# Changing a minibinder against an Acinetobacter DUF1653 protein

The target is a DUF1653 domain-containing protein from Acinetobacter.

Target sequence: MIEVSLVEFEQGAEKPLYAHQFETHPRIGEWLVLANDRAYQVLMIVHYESPEAGTVVYVKYLGNILDCIDRLGTGSAF

Starting binder sequence: SREALRAAYEELLRKLQEGAPEAARAAQRYYEAFRAGGLSGEQAIEKFQELAAKNPKYLKLISRVMRAIEDLMQ

Computed backbone of the complex, before any changes:
Amino acid sequence: MIEVSLVEFEQGAEKPLYAHQFETHPRIGEWLVLANDRAYQVLMIVHYESPEAGTVVYVKYLGNILDCIDRLGTGSAF
Amino acid sequence: SREALRAAYEELLRKLQEGAPEAARAAQRYYEAFRAGGLSGEQAIEKFQELAAKNPKYLKLISRVMRAIEDLMQ
Repeated sequence: MIEVSLVEFEQGAEKPLYAHQFETHPRIGEWLVLANDRAYQVLMIVHYESPEAGTVVYVKYLGNILDCIDRLGTGSAF
Repeated sequence: SREALRAAYEELLRKLQEGAPEAARAAQRYYEAFRAGGLSGEQAIEKFQELAAKNPKYLKLISRVMRAIEDLMQ
């Protein structure tokens, strides 16, 4: 498991989130599903030289993952 | 666990005292208020989020403290 530090952009402001763990390091454009089915997309990755900051993954909230999957399926219907 | 929270907090405090003593005092105040019941877990996480936004150099350590608090709330 790889620990990552996440920062959400919410209404133009940076909102650091608590630490999360994934099997692989998130990459730009990939989606992350967190607690309560909240889906986020990776926008930017910053590697700080300082070990106390580490690697920071900037994300934006996309919505509930089940709703997102439904939209993908209906999108192909058009 | 509370042991995980204390471990994460102590590492954060140790590093902040070396490089950001004002942030160290704030972190200590928030941690003690949470332990004493003066802040809920959600309120404590909000305070540490504010601290992280002002101190990105310590984001990894602060996010671990927030995770430990979140784990206690579940």

All structures here, and all verdicts on whether a change strengthens, weakens or preserves binding, are computed rather than measured.

## Round 1: K57→S + K60→S

Binder K57, in a loop, forms a backbone hydrogen bond with target A53. Binder K60, on helix 4, forms one with target E52 and rests against target A53.

The pair of serines is expected to reduce affinity, so the starting design remains the parent sequence. No reliable complex emerges. Serine can make the same backbone bonds, so lost side-chain packing or lost positive charge near the acidic E52 may be the cause.

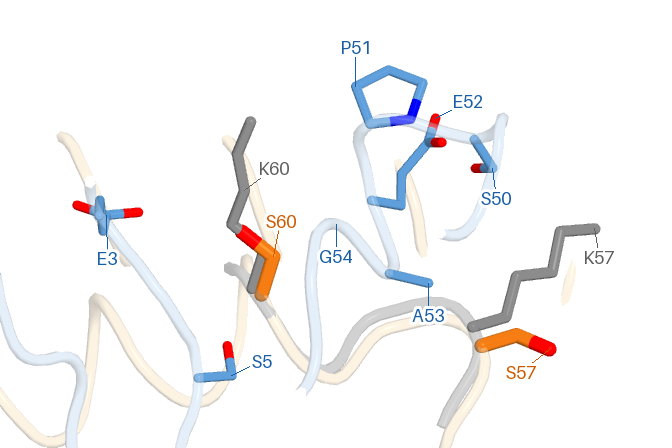
K57→S + K60→S near target E52 and A53, with old side chains in gray, new ones in orange and target residues in blue. Throughout, dashed lines are the polar contacts of just the one model drawn; the discussion ignores those that don't recur across predictions.

## Round 2: M66→I + E70→H

On binder helix 4, M66 touches target P16 and Y18, while E70 lies against Y18.

Together these changes are expected to enhance affinity, and both enter the parent sequence. I66 and H70 each contact Y18, though I66 does not reach P16. Elsewhere, binder Q49 gains a hydrogen bond to the backbone of target L17, and binder L61 loses its backbone bond with target E52. A branched hydrocarbon and a histidine ring may suit the tyrosine better, but their separate contributions are unknown.

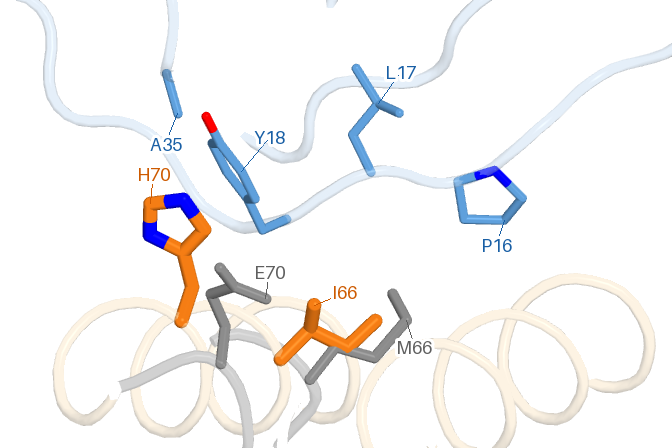
M66→I + E70→H beside target P16, L17 and Y18.

## Round 3: K15→N + S63→E + R67→F

K15, on binder helix 1, forms a salt bridge with target E52. On helix 4, S63 and R67 both contact target Y18 and A19 and hydrogen-bond to the A19 backbone. S63 also bonds to target S5.

A large drop in affinity is expected, and the changes are discarded. The binder cannot be placed with confidence. Glutamate may crowd the space that serine occupies, while the other changes give up long, positive side chains that made polar contacts.

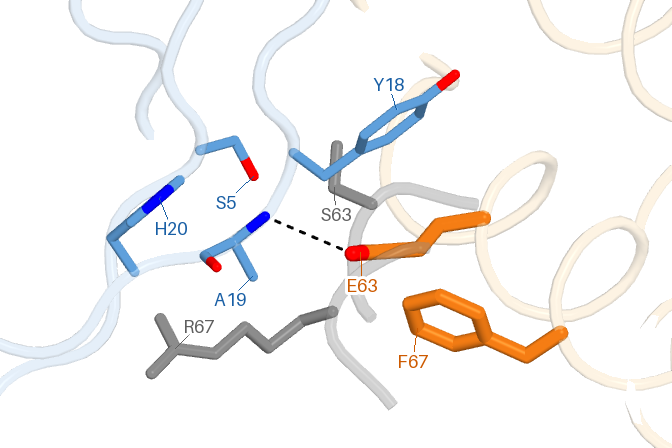
S63→E and R67→F with target S5, Y18 and A19.

## Round 4: L59→I

L59, on binder helix 4, sits against the target strand residues S5, P16 and V56.

Affinity is expected to stay about the same, and the parent sequence keeps leucine. I59 retains S5 and exchanges P16 and V56 for target A53. The two side chains are equal in size and differ in branching, so one set of contacts plausibly compensates for the other.

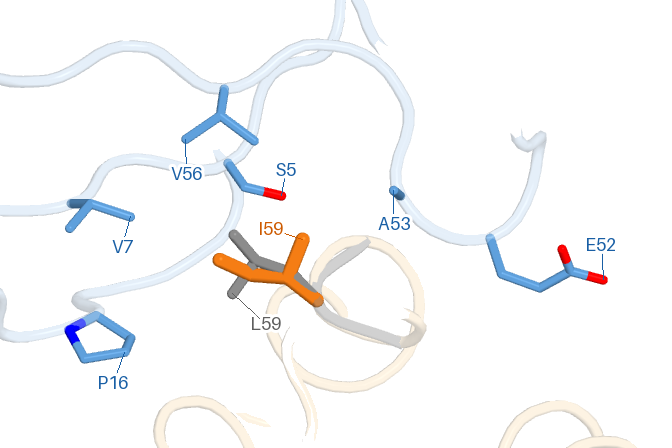
L59→I among target S5, P16, A53 and V56.

## Round 5: L59→F

The same binder leucine, in contact with target S5, P16 and V56, now becomes aromatic.

This is expected to reduce affinity sharply, so leucine stays. F59 keeps V56 and reaches target Y48 but leaves S5 and P16. Its neighbors shift too: binder Q49 loses its bond to target L17, and binder A53 loses touch with target P16. The ring is probably too bulky to fit without disturbing the surrounding interface.

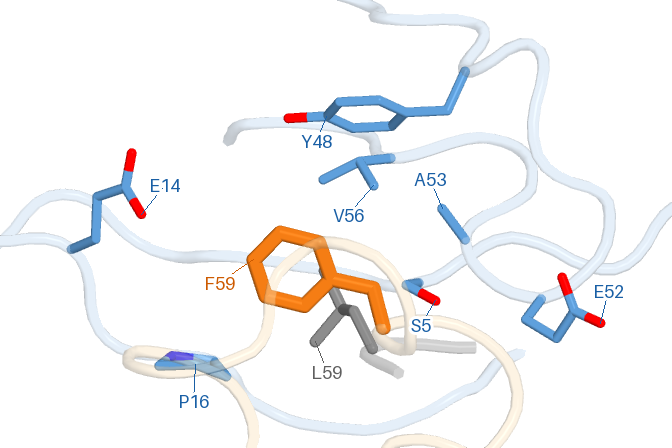
L59→F with target S5, P16, Y48 and V56.

## Round 6: L59→V + R64→E + R67→D

Along binder helix 4, L59 touches target S5, P16 and V56, R64 forms a salt bridge with target E3, and R67 engages target Y18 and A19.

Expected affinity falls far below that of the parent sequence, which is retained. With no trustworthy bound structure, the cause is uncertain. Glutamate at position 64 could repel E3, and valine and aspartate may be too short to maintain the old contacts.

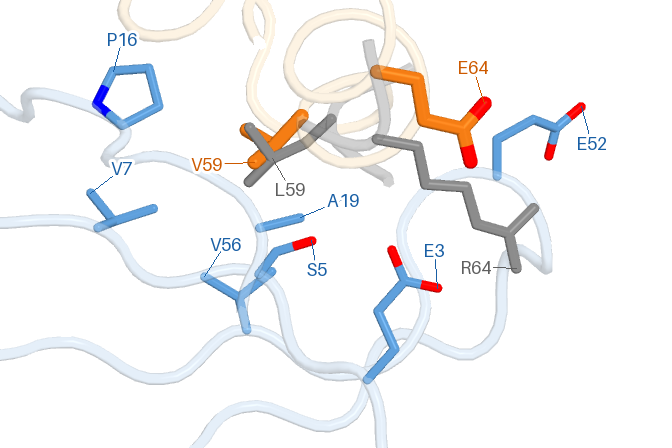
L59→V and R64→E near target E3, S5 and V56.

## Round 7: A53→E + L59→Y + S63→D

The binder's own A53, on helix 3, touches target P16. Binder L59 meets target S5, P16 and V56, and binder S63 fits against target S5, Y18 and A19.

The combination is expected to reduce affinity greatly and is not kept. Its binding geometry is unresolved. Tyrosine may be too large, as phenylalanine seems to be, and burying new carboxylates could add a cost.

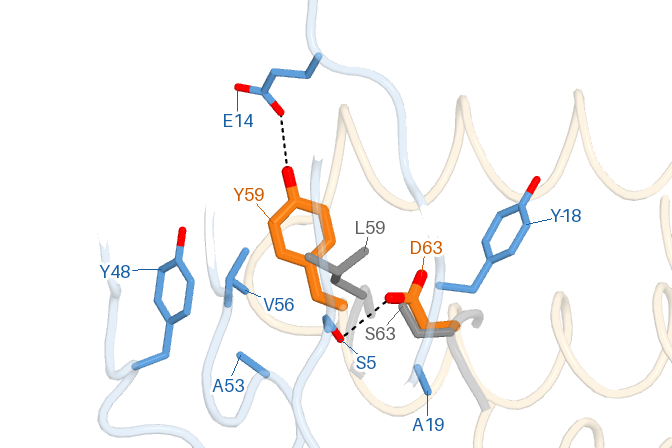
L59→Y and S63→D with target S5, Y18, A19 and V56.

## Round 8: Y58→H

Binder Y58, in the loop before helix 4, leans on target E52.

Little change in affinity is expected, and tyrosine stays. H58 only grazes E52, and some nearby contacts disappear, including that of binder L59 with target P16. The contacts do not explain why these losses cost so little.

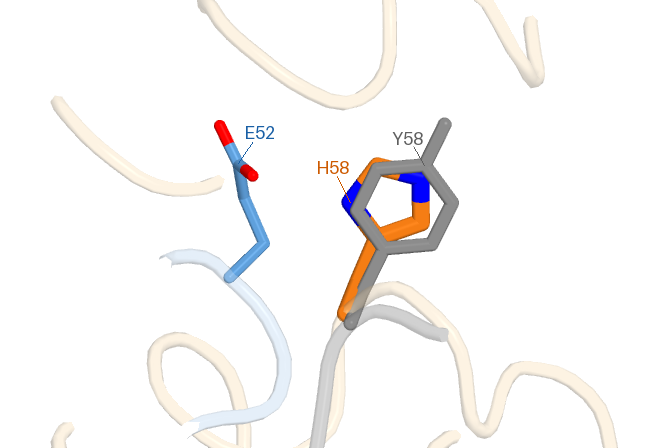
Y58→H next to target E52.

## Round 9: A52→L + A53→I + I66→S

A52 and A53 on binder helix 3 both rest on target P16, and binder I66 contacts target Y18.

Much weaker affinity is expected, leaving the parent sequence as it is. The prediction settles on no dependable arrangement. Larger residues might crowd P16, or serine might cover Y18 poorly, and this round cannot distinguish the two.

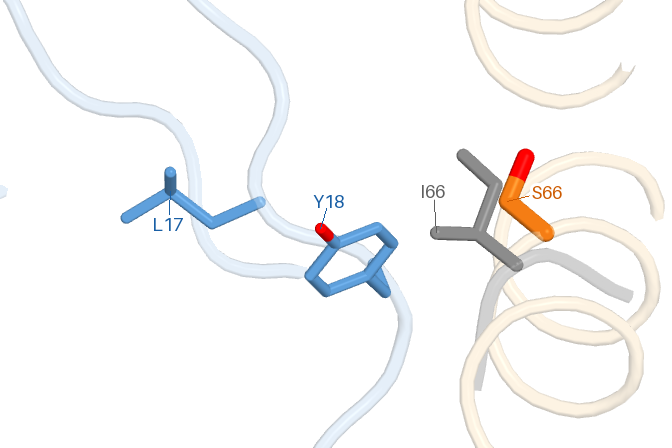
I66→S beside target L17 and Y18.

## Round 10: P56→R

Binder P56 lies in the loop between helices 3 and 4, making only glancing contact with target A53.

Arginine is expected to enhance affinity and joins the parent sequence. R56 forms a salt bridge with target E14. As this is the only change, the gain belongs to position 56, most likely because a long, positive side chain reaches an acidic group that proline cannot pair with.

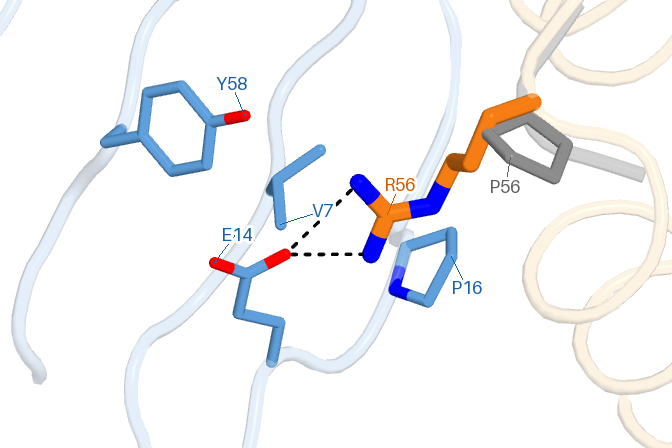
P56→R with target V7, E14 and P16.

## Round 11: R64→H

Binder R64 lies against target E3 and forms a salt bridge with it.

The change is expected to reduce affinity substantially, so arginine remains. H64 still touches E3 and hydrogen-bonds to it, but the salt bridge is gone. Histidine is shorter and mostly uncharged at neutral pH, which suggests that a hydrogen bond alone cannot replace the charge pair.

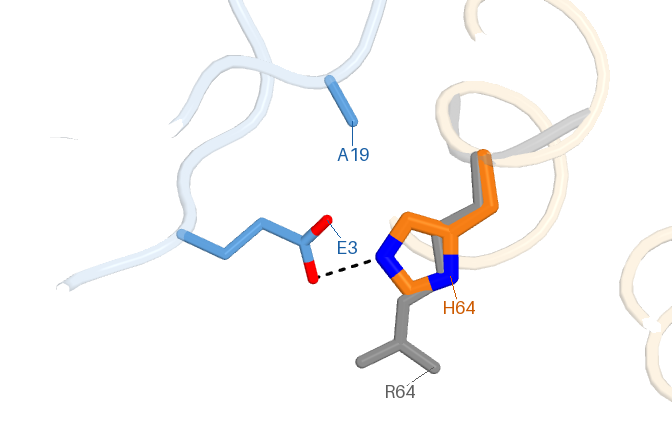
R64→H near target E3 and A19.

## Round 12: K15→H

Binder K15 reaches from helix 1 to make a salt bridge with target E52.

Expected affinity is essentially unchanged, and the parent sequence keeps lysine. H15 touches E52 without the salt bridge. This charge pair seems to matter less than the one at target E3, a reminder that similar contacts can differ widely in value.

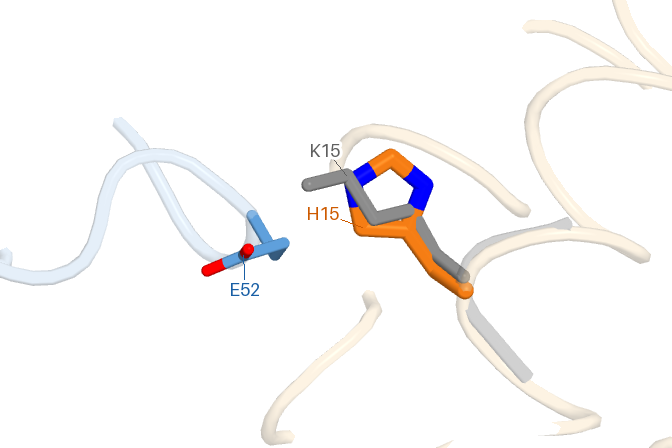
K15→H beside target E52.

## Round 13: L59→I + R64→M

In the current parent sequence, L59 contacts target S5 and V56 and shares a backbone hydrogen bond with target E52. Binder R64 pairs with target E3.

These changes are expected to reduce affinity, and neither is carried forward. I59 touches target S5 and A53, while M64 merely brushes target E3 and A19. Since L59→I alone is neutral in round 4, on an earlier parent sequence, the lost salt bridge is the likelier cause.

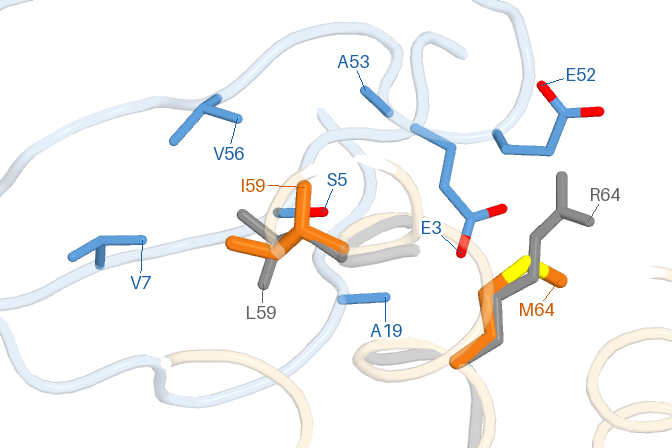
L59→I + R64→M with target E3, S5, A19 and A53.

## Round 14: L59→F + K60→G

Binder L59 rests on target S5 and V56, and binder K60 on target E52 and A53. Both form backbone bonds with E52.

A steep loss of affinity is expected, and the parent sequence stands. F59 contacts target P16 and V56 but again leaves S5. G60 makes backbone bonds with target E52 and A53, yet has no side chain to lay against them. The result fits round 5 in suggesting that position 59 accommodates a ring poorly, and glycine may also loosen the helix.

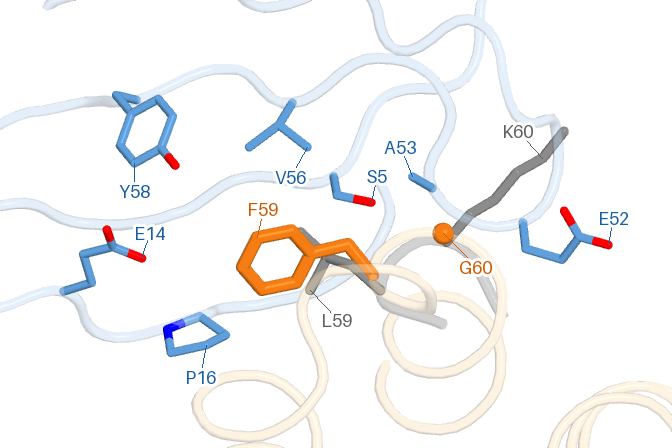
L59→F + K60→G among target S5, P16, E52, A53 and V56.

## Round 15: A53→M + L59→I + K60→L

Binder A53 touches target P16, binder L59 touches target S5 and V56, and binder K60 lies along target E52 and A53.

This set is expected to enhance affinity, and all three changes pass into the parent sequence. M53 keeps P16 and extends to target E14, while I59 meets target S5 and A53. L60 retains target A53 and the backbone bond with E52, and adds target E3 and V4. Binder L61 also regains its backbone bond with E52. Wider nonpolar packing against the target's strands may explain the gain, though no single change can be credited.

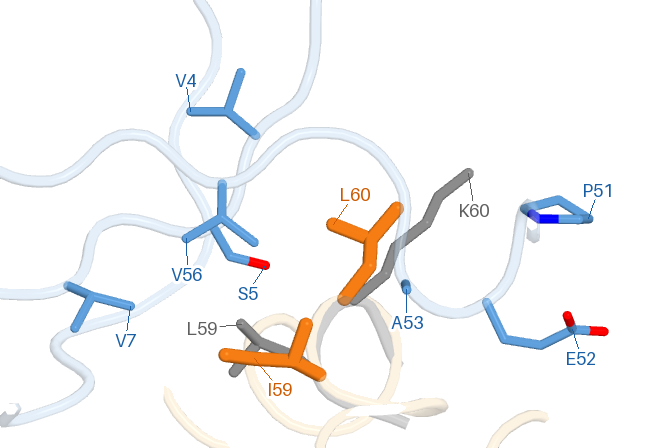
L59→I and K60→L with target V4, S5, E52 and A53.

## Round 16: S63→A + I66→L

Binder S63 hydrogen-bonds to target S5 and nestles against target Y18 and A19. Binder I66 touches Y18.

The pair is expected to leave affinity roughly level, so S63 and I66 stay. A63 loses the bond to S5 but preserves the packing and the backbone bond with A19, and L66 contacts target L17 as well as Y18. The serine hydroxyl may be dispensable, unless leucine offsets its loss.

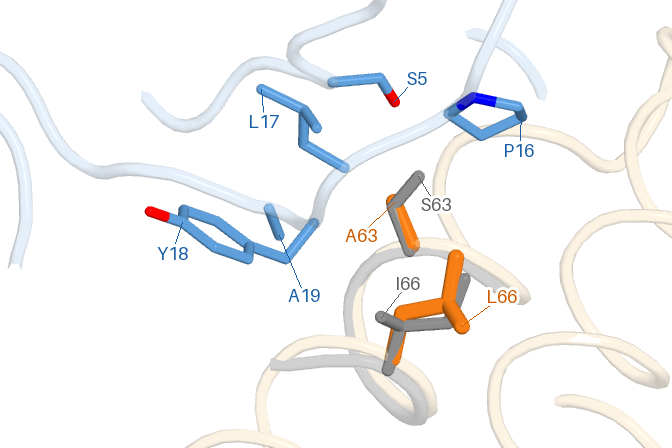
S63→A + I66→L near target S5, L17, Y18 and A19.

## Round 17: S63→Y

Binder S63, with its contacts to target S5, Y18 and A19, is now changed alone.

Tyrosine is expected to reduce affinity severely and is not adopted. No convincing bound structure is found. Position 63 lies close enough to target A19 for their backbones to bond, so there is probably room for serine or alanine but not for a ring.

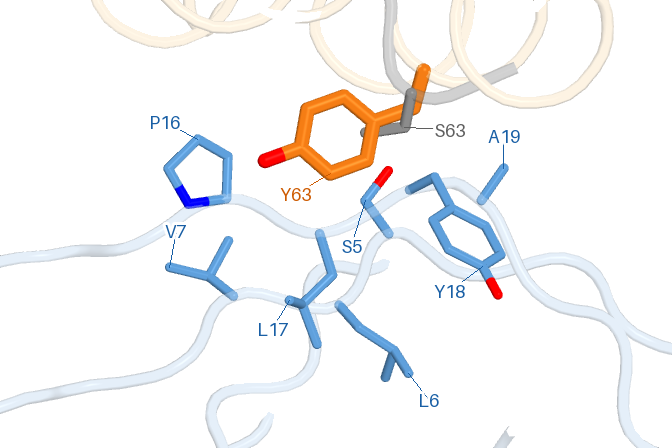
S63→Y with target S5, Y18 and A19.

## The resulting design

The best design is the parent sequence from round 15, which carries A53→M + P56→R + L59→I + K60→L + M66→I + E70→H. Its predicted affinity is far better than that of the starting binder.

Final binder sequence: SREALRAAYEELLRKLQEGAPEAARAAQRYYEAFRAGGLSGEQAIEKFQELAMKNRKYILLISRVIRAIHDLMQ

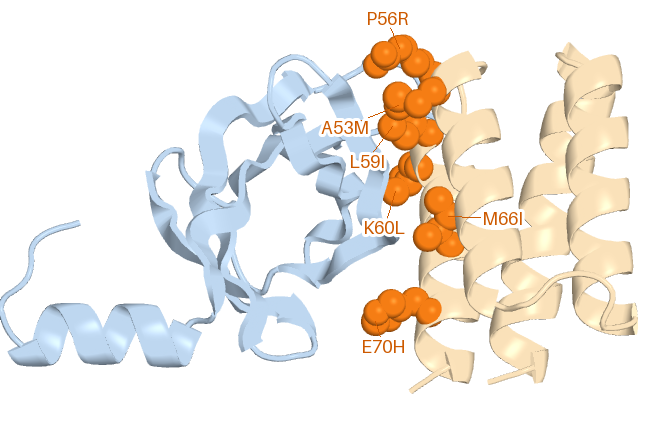
The whole final complex, with the target in pale blue, the binder in pale orange and side chains that differ from the start as orange spheres.

## What this target wants from a binder

In the predictions, binder helix 4 carries most of the interface, supported by helix 3 at target P16 and by backbone bonds to target A19, E52 and A53. Arginine is favored at binder positions 56 and 64, opposite target E14 and E3. Position 63 suits a small residue such as serine or alanine, and position 59 suits leucine or isoleucine.

The predictions also favor binder M53 and L60 alongside I59, and binder I66 with H70 against target Y18, although these are supported only as combinations. Binder positions 15 and 58 each tolerate histidine. Binder R67 is replaced only in combinations that fare badly, so keeping it is the cautious choice.

The clearest things to avoid in the binder, by these predictions, are an aromatic ring at position 59 or 63 and the loss of positive charge at 64. Variants with acidic residues at 53, 63 or 67, or very small ones at 60 or 66, also have lower predicted affinity, though always in the company of other changes.